Editing a minibinder against a phage antirepressor KilAC domain

The target was a phage antirepressor KilAC domain-containing protein from Pseudomonadota, possibly just one domain of it: FVDRYCTASGSMSFRQVAKLLKAKEPDLRLFLLENDIMYRLGGTMTPRHQHIDAGRFEVKTGTSVTSNHAFSQARFTAKGVRWIGGLWAEHISRGQVA

The starting design was a 70-residue minibinder: MSDEERRRRIRRKVWREILPRLSEWEKKFINNGGNDEKEIKFFQELLDLFRKILEEEEEEEKKEKKKKNQ

In silico complex, binder last:
């Protein structure tokens, strides 16, 4: 499926976004799941389609040269990073009691 | 200070910390010989987006202080 090829260039991985926000990876992962931004499909974190259509995520696919295994990994576009940053900032602001 | 005002201050702090991190990452990318056009455009786009957000947040903060002082 040629139209499903997504070359992840000019995007951030989940780990990079977590570093940018100074978020612990488990906390950010839970946040993405709880807010229906991503879901688990066979154990793989997958962006909901509407967010891909909105240009917030790209899915990097390919075959590992060293292991010769196919892989699929969601990456955040610049638009996605900005959007997640805003949601995360709001999340942090609501998580502090005083 | 109200709870909503406290939340806005926390949000602004998060935004203010992001921009220098992005700038630092861009500098490190360039210093390591990075010249990929797509990566450079990504950094430029992202920095522009966050800079705009900070400008809007600072403008809103000024309006809030003006209303509060009246």

The site combined a helical stretch of the target, from Ala78 to Gln96, with a hydrophobic patch around Leu20 and Leu21 and a loop from Ala8 to Met12. The binder's first helix lay along target Gly85 to Gln96 and reached the leucine patch, while its second covered the loop, Ala78, Val81 and Arg82. All structures and binding outcomes here were computed, and none was measured. Each variant was compared with the baseline, the best design up to that point.

The first variant had valine in place of Ile10, phenylalanine in place of Trp15 and tyrosine in place of Phe29, all in the binder's first helix. In terms of predicted binding, it was a large improvement. Val10 kept target Ile92 and Ser93 but let go of Gln96. Phe15 stayed against target Gly86 and Ala89, while Gly85, formerly under the tryptophan, now met binder Phe50. Position 29 made no lasting contact either way. Glycines leave a helix surface open, and the smaller ring may have shared it better with Phe50, though no edit was tested alone. All three entered the baseline.

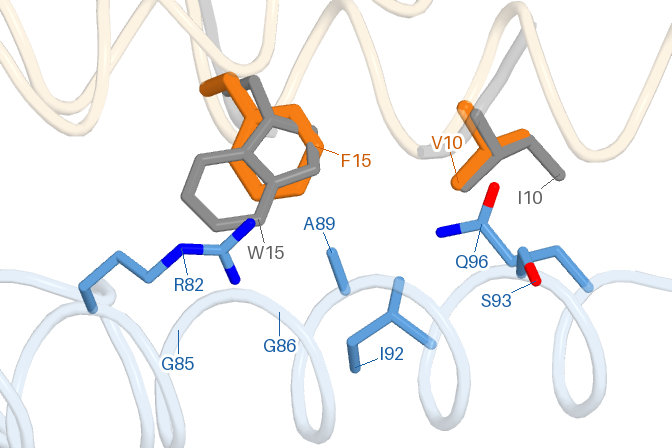
Phenylalanine in place of Trp15 and valine in place of Ile10 near target Gly85, Gly86, Ala89, Ile92 and Ser93, with old side chains gray, new ones orange and target residues blue. Here and below, any dashes link polar atoms that lie close in one sampled model; the text counts only contacts that most of the models share.

Tyrosine in place of both Lys38 and Phe42 altered the second helix. Modelled engagement of the target waned sharply. Lys38 had only grazed target Ser9 and Gly10, whereas Tyr38 rested on Ala8. Tyr42 kept the phenylalanine's contacts, added target Thr77 and hydrogen-bonded to the backbone of Met12 and Phe76. Burying a hydroxyl may have cost more than those bonds repaid, but the contacts alone did not explain the loss. The baseline stood.

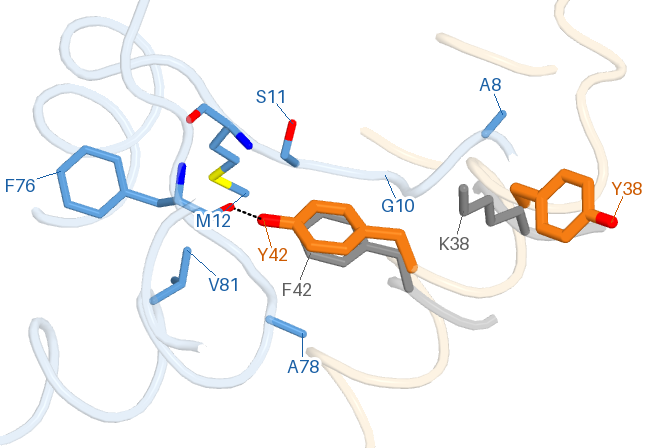
Tyrosine in place of Phe42 and Lys38, with target Ala8, Gly10, Met12 and Phe76.

Serine in place of Phe50, in the second helix, was expected to weaken the complex. The ring had covered target Val81, Arg82 and Gly85, and serine held none of them steadily. Binder Phe15 picked up Arg82 and Gly85, but binder Arg7 and Arg11 lost packing farther along the target helix. A small polar side chain apparently could not replace this hydrophobic cover, and Phe50 was retained.

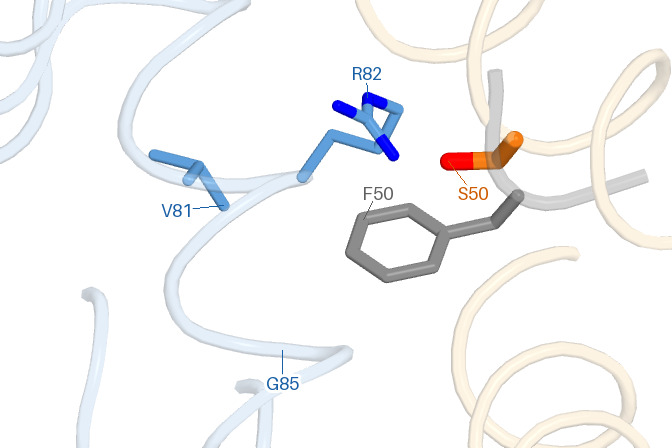
Serine in place of Phe50, with target Val81, Arg82 and Gly85.

Another variant carried glutamine in place of Leu22 in the first helix, and tyrosine in place of Phe42 and Phe50 in the second. Introduced together, these edits were a major setback for predicted binding. No reliable bound arrangement emerged, so new contacts could not be read. The original residues had covered target Leu20, Met12 and Val81, respectively. Adding polar groups over these greasy surfaces was a plausible cause, and the edits were dropped.

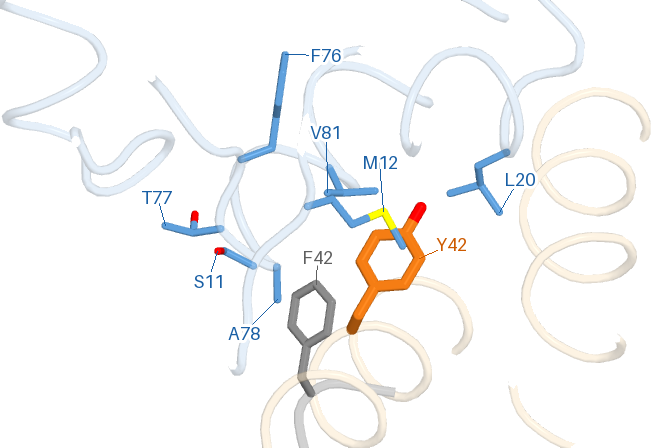
Tyrosine in place of Phe42, laid onto the earlier design's pose, with target Ser11, Met12, Phe76 and Ala78.

Phenylalanine in place of Arg11 in the first helix, with methionine in place of Leu49 in the second, likely made the binder looser. Phe11 still touched target Ala89 but could not form arginine's salt bridge with Glu90. Met49 met target Ala78 and Arg82 just as leucine had. The missing charge pair was the more obvious suspect, although the edits were not separated. Neither was kept.

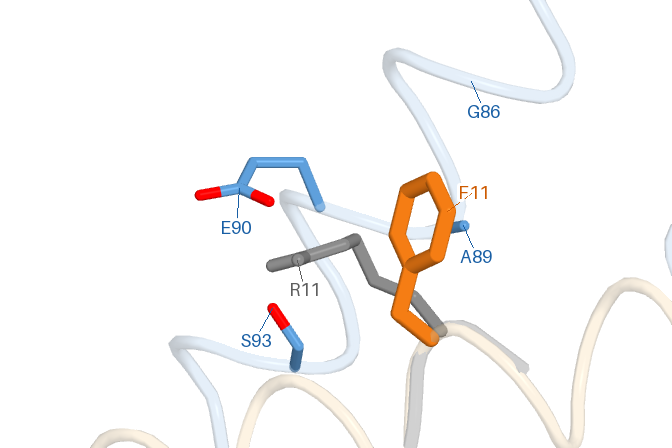
Phenylalanine in place of Arg11, with target Ala89 and Glu90.

Methionine in place of Ile53 changed the second helix. In terms of predicted binding, this was an improvement over the baseline. Both residues lay against target Arg82, so no new partner accounted for the gain. Methionine is flexible, unbranched and more comfortable in a helix, and it may have settled more easily beside the arginine's long side chain. Met53 joined the baseline.

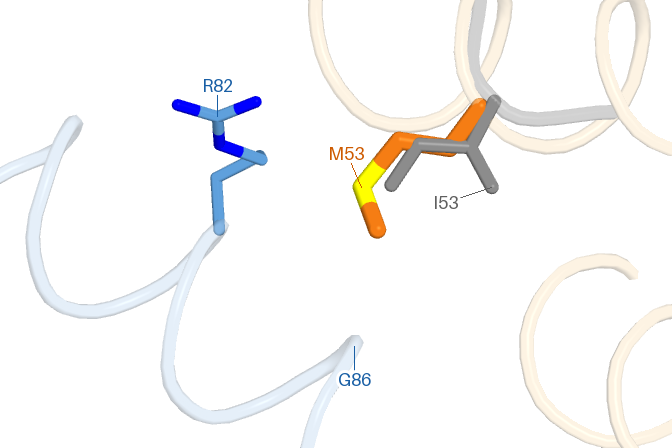
Methionine in place of Ile53, with target Arg82 and Gly86.

Lysine in place of Asp3, early in the first helix, came with alanine in place of Leu49. Modelled engagement of the target intensified. Asp3 had had no steady partner, but Lys3 reached target Val97 and Ala98 and hydrogen-bonded to the Ala98 backbone. Binder Arg7 gained packing and a backbone hydrogen bond at target Val97 while giving up a salt bridge with Glu90, and binder Arg6 lost a hydrogen bond to the backbone of target Ser93. Ala49 kept target Arg82 but not Ala78. The new hold on the target's tail may have outweighed these losses, though either edit could have contributed. Both were carried forward.

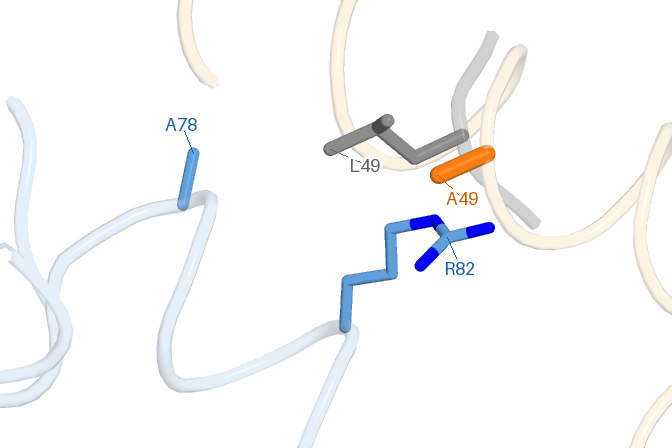
Alanine in place of Leu49, with target Ala78 and Arg82.

Serine in place of Phe15, in the first helix, was expected to weaken the complex greatly. The ring's contacts with target Gly86 and Ala89 disappeared, the binder shifted, and its Lys3 came away from the target's tail. Such small target residues probably needed a broad side chain to reach down to them and steady the helix. Phe15 stayed.

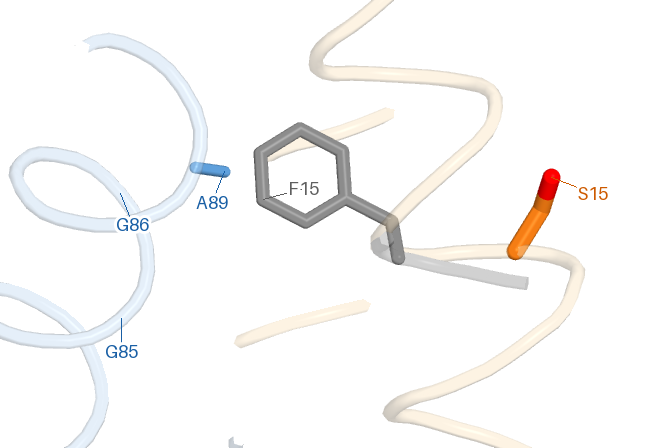
Serine in place of Phe15, with target Gly85, Gly86 and Ala89.

Introduced into the second helix, tyrosine in place of Leu46 was a major setback for predicted binding. It kept leucine's contacts with target Ala78 and Val81, added Met12 and hydrogen-bonded to the Gly10 backbone. However, binder Glu39 lost its own bond to that backbone, binder Phe42 left target Ala78, and binder Ile18 left target Leu21. The rigid ring seemed to win its contacts by displacing its neighbours, and it was not kept.

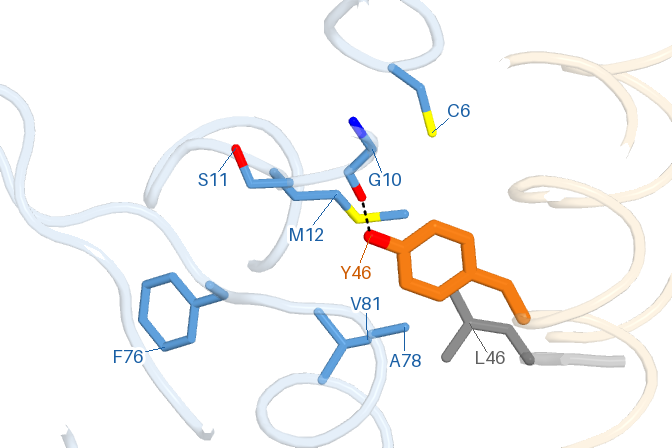
Tyrosine in place of Leu46, with target Gly10, Met12, Ala78 and Val81.

Alanine in place of Arg11, leucine in place of Ile18 and glutamine in place of Arg21, all in the first helix, likely made the binder much looser. Ala11 lost the salt bridge to target Glu90 and scarcely reached Ala89. Leu18 preserved contact with target Leu20 and Leu21. Gln21 removed a like-charge approach to target Lys22, but also the hydrogen bond to the Leu20 backbone. Binder Lys3 left the tail as well. The lost polar links may have outweighed any relief from repulsion, and the baseline remained.

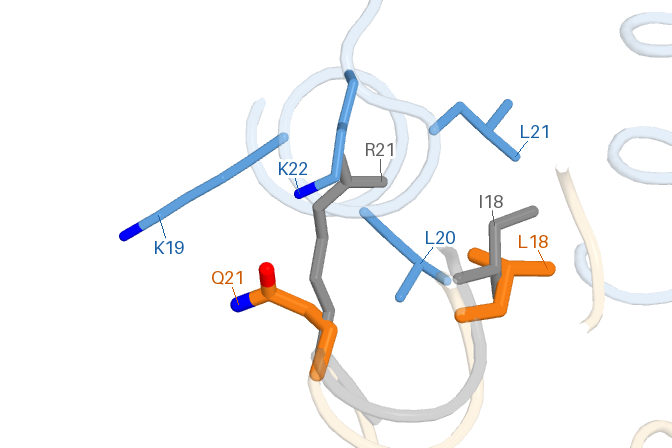
Glutamine in place of Arg21 and leucine in place of Ile18, with target Leu20, Leu21 and Lys22.

The next variant had asparagine in place of Val14 and tyrosine in place of Trp25 in the first helix, and glycine in place of Leu46 in the second. In terms of predicted binding, it was a long step backward. The model could not place it with confidence. Val14 had touched target Ala89, Trp25 had covered Met12, Lys19 and Leu20, and Leu46 had met Ala78 and Val81. Each edit reduced hydrophobic surface, and glycine also tends to destabilize helices, so the cause could not be narrowed down. All were discarded.

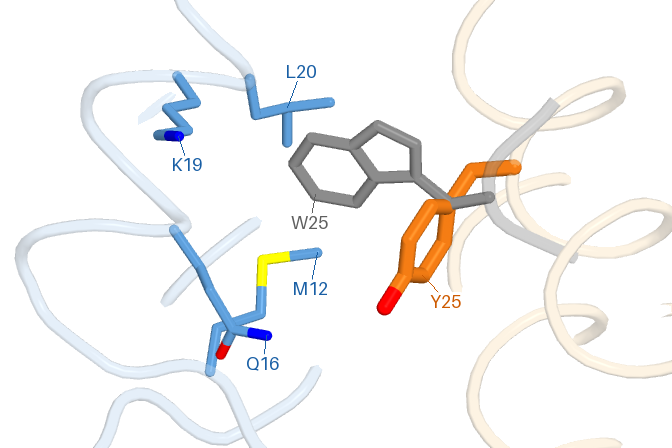
Tyrosine in place of Trp25, laid onto the earlier design's pose, with target Met12, Lys19 and Leu20.

With lysine in place of Arg11 and alanine in place of Ile18, both in the first helix, modelled engagement of the target waned. Lys11 preserved the salt bridge to target Glu90 and added Ser93. Ala18 reached target Leu20 but no longer Leu21. Binder Phe50 gained contact with both leucines, while binder Lys3 lost the tail. Since the charge pair survived, a gap left by the smaller alanine was a reasonable, unproven explanation. The baseline was unchanged.

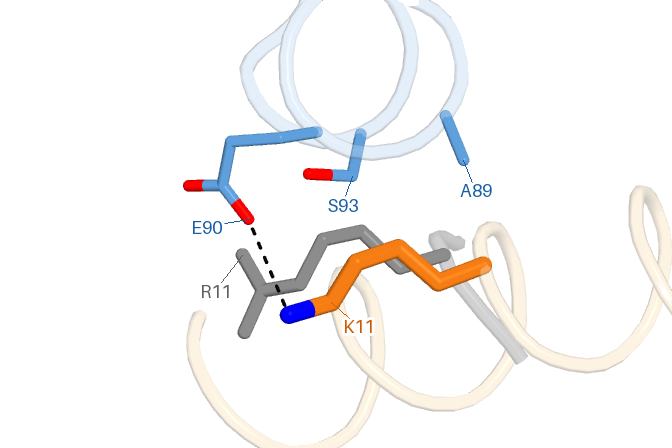
Lysine in place of Arg11, with target Ala89, Glu90 and Ser93.

Tyrosine in place of Phe15 in the first helix was combined with aspartate in place of Glu45 and methionine in place of Leu46 in the second. The set was expected to leave the complex about as strong as before. Tyr15 kept target Ala89 but lost Gly86, and the shorter Asp45 only brushed target Ala78. Met46 retained target Ala78 and Val81 and added Met12. A flexible chain apparently fitted where tyrosine had not, although small gains and losses might have cancelled. These edits were not adopted.

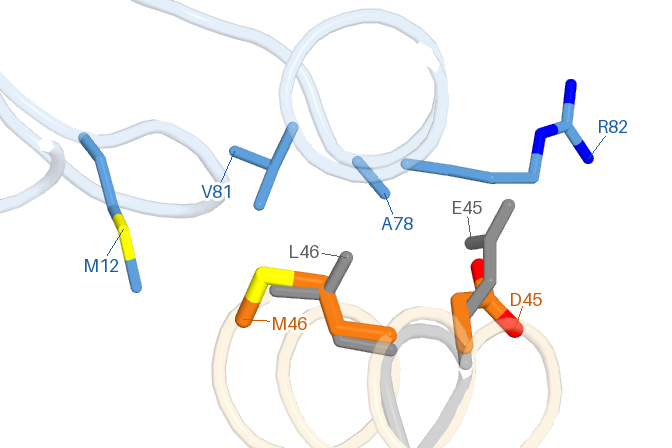
Methionine in place of Leu46 and aspartate in place of Glu45, with target Met12, Ala78 and Val81.

Introduced into the first helix, isoleucine in place of both Val10 and Val14 was a neutral change for predicted binding. Ile10 kept target Ser93 and Gln96 but lost Ile92, which Ile14 picked up alongside Ala89. Binder Ile18 lost target Leu21. The slightly larger side chains seemed mainly to redistribute the packing, and the valines stayed.

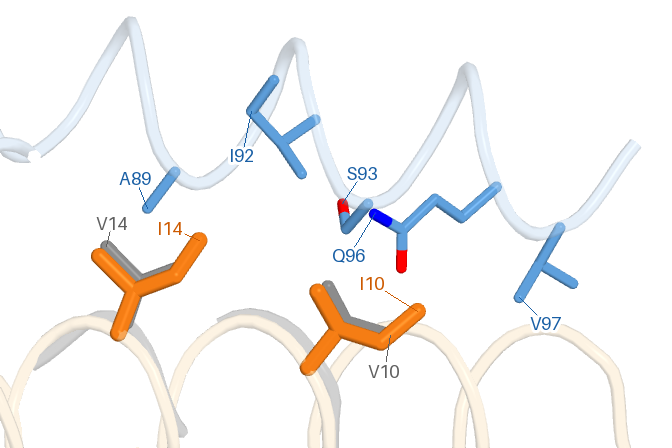
Isoleucine in place of Val10 and Val14, with target Ala89, Ile92, Ser93 and Gln96.

Tyrosine in place of Arg11 in the first helix, leucine in place of Asp36 in the connecting loop and aspartate in place of Leu46 in the second helix likely made the binder much looser. No dependable bound structure was obtained. The edits removed the groups that had paired with target Glu90 and hydrogen-bonded to Ser9, and put a charge where leucine had met Ala78 and Val81. Burying that charge would be costly, but any of the three could have hurt. None was kept.

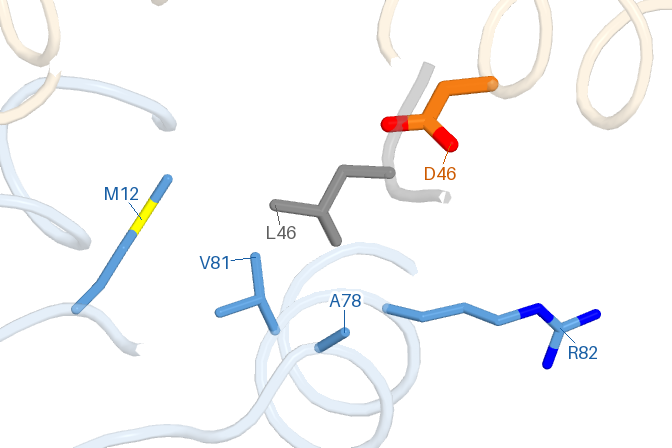
Aspartate in place of Leu46, laid onto the earlier design's pose, with target Met12, Ala78 and Val81.

Lysine in place of Leu22 in the first helix came with tryptophan in place of Leu46 in the second. In terms of predicted binding, the pair was a large step backward. Here too the binder's placement was uncertain. Lysine brought a charge to a position that had touched target Leu20, and tryptophan may have crowded the space by Ala78 and Val81, as tyrosine had seemed to do. Both leucines remained.

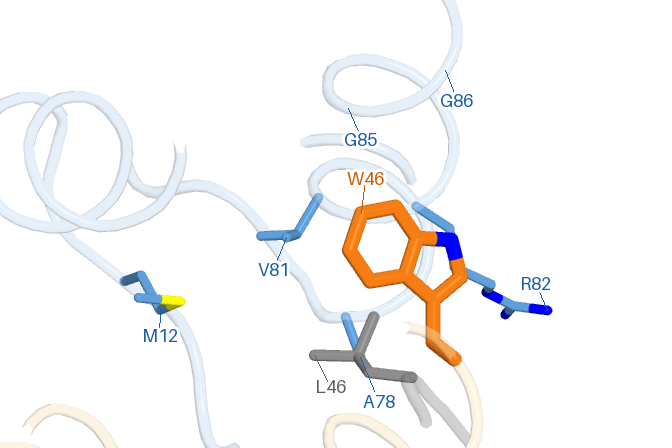
Tryptophan in place of Leu46, with target Met12, Ala78, Val81 and Arg82.

With tryptophan in place of Val14 in the first helix and tyrosine in place of Met53 in the second, modelled engagement of the target waned. Trp14 spread beyond target Ala89 to Leu21, Gly85, Trp88 and Ile92, and hydrogen-bonded to the Leu21 backbone. Where Met53 now only skimmed target Arg82 and Gly86, Tyr53 bonded to the Arg82 backbone and rested on Gly86. Other polar contacts formed too, yet binder Phe15 lost target Gly86 and binder Arg21 lost target Leu20. The added bulk may have disturbed a better existing fit, and the baseline held.

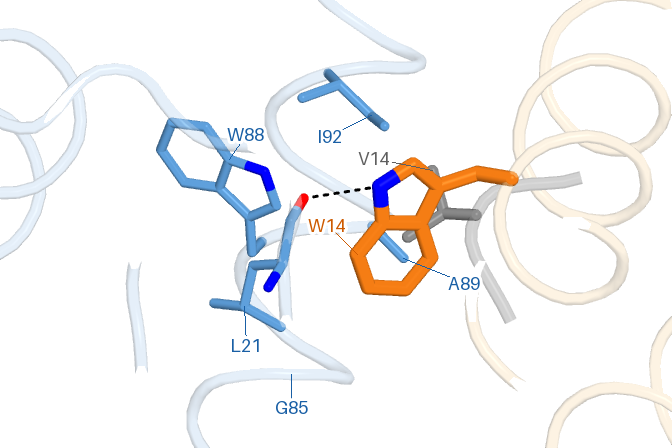
Tryptophan in place of Val14, with target Leu21, Gly85, Trp88, Ala89 and Ile92.

Methionine in place of Ile18 in the first helix, with proline in place of Glu39 and lysine in place of Ala49 in the second, was expected to weaken the complex. Met18 kept target Leu20 and Leu21. Pro39 touched target Thr7 and Ala8 but gave up glutamate's hydrogen bond to the Gly10 backbone. Lys49 lay against target Arg82, as alanine had. The lost bond or the neighbouring positive charges could have been responsible. The edits were set aside.

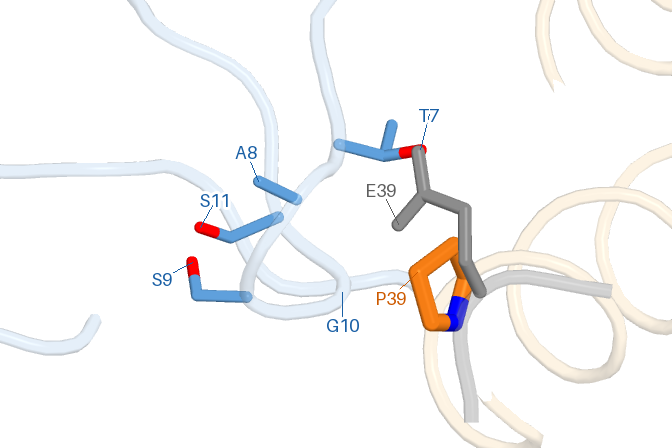
Proline in place of Glu39, with target Thr7, Ala8 and Gly10.

Introduced into the second helix, asparagine in place of Phe42 and isoleucine in place of Ala49 were a major setback for predicted binding. Phenylalanine had spanned target Gly10, Ser11, Met12 and Ala78, whereas asparagine reached only Gly10. Ile49 still met target Arg82. Binder Glu39, Glu45 and Ile18 also lost contacts. Losing the ring probably unseated this end of the interface, though isoleucine's share was unknown. Neither edit was carried forward.

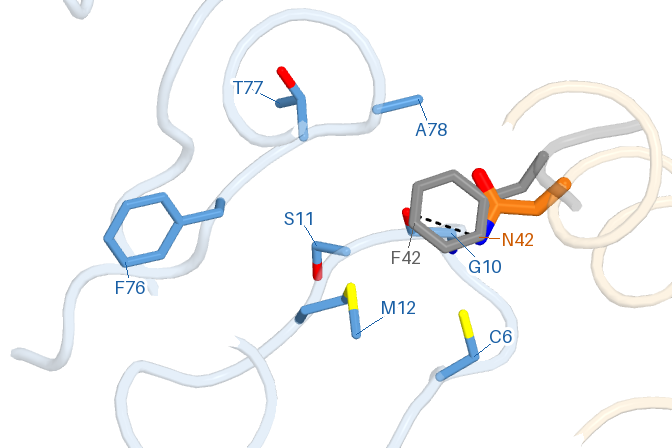
Asparagine in place of Phe42, with target Gly10, Ser11, Met12 and Ala78.

The best design overall carried Lys3, Val10, Phe15, Tyr29, Ala49 and Met53. It was predicted to bind far better than the starting design, with a confidently modelled interface.

Its sequence was: MSKEERRRRVRRKVFREILPRLSEWEKKYINNGGNDEKEIKFFQELLDAFRKMLEEEEEEEKKEKKKKNQ

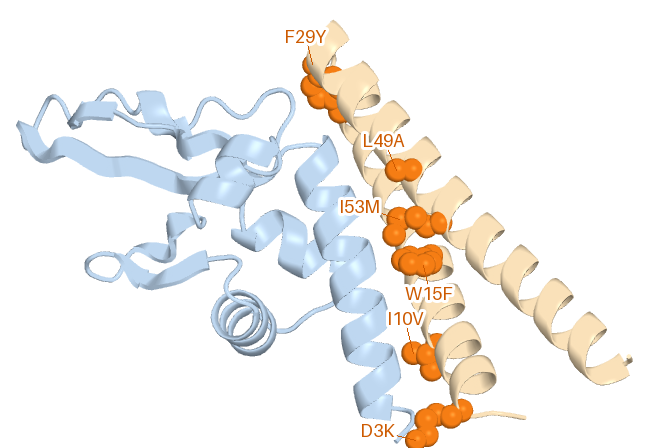
The whole final complex, with the target pale blue, the binder pale orange and the side chains that differ from the start as orange spheres.

For this target, the predictions favored a well-fitted hydrophobic core. Single edits gave the clearest evidence: a ring at binder position 15 over target Gly86 and Ala89, phenylalanine at 50 over Val81, Arg82 and Gly85, leucine at 46 against Ala78 and Val81, and methionine at 53 near Arg82. Combined edits suggested that methionine was tolerated at 46, and supported keeping the binder's Phe42 at the target loop, Ile18, Leu22 and Trp25 around target Leu20, valine or isoleucine at 10 and 14, and alanine at 49.

Around that core, the favored design had binder Arg11 paired with target Glu90, and binder Lys3, Arg7, Arg21 and Glu39 hydrogen-bonded to the target's backbone, although their separate contributions were never isolated. The predictions argued against small polar or charged residues in the core, large rings at binder positions 14 and 46, and extra contacts gained at the expense of existing ones.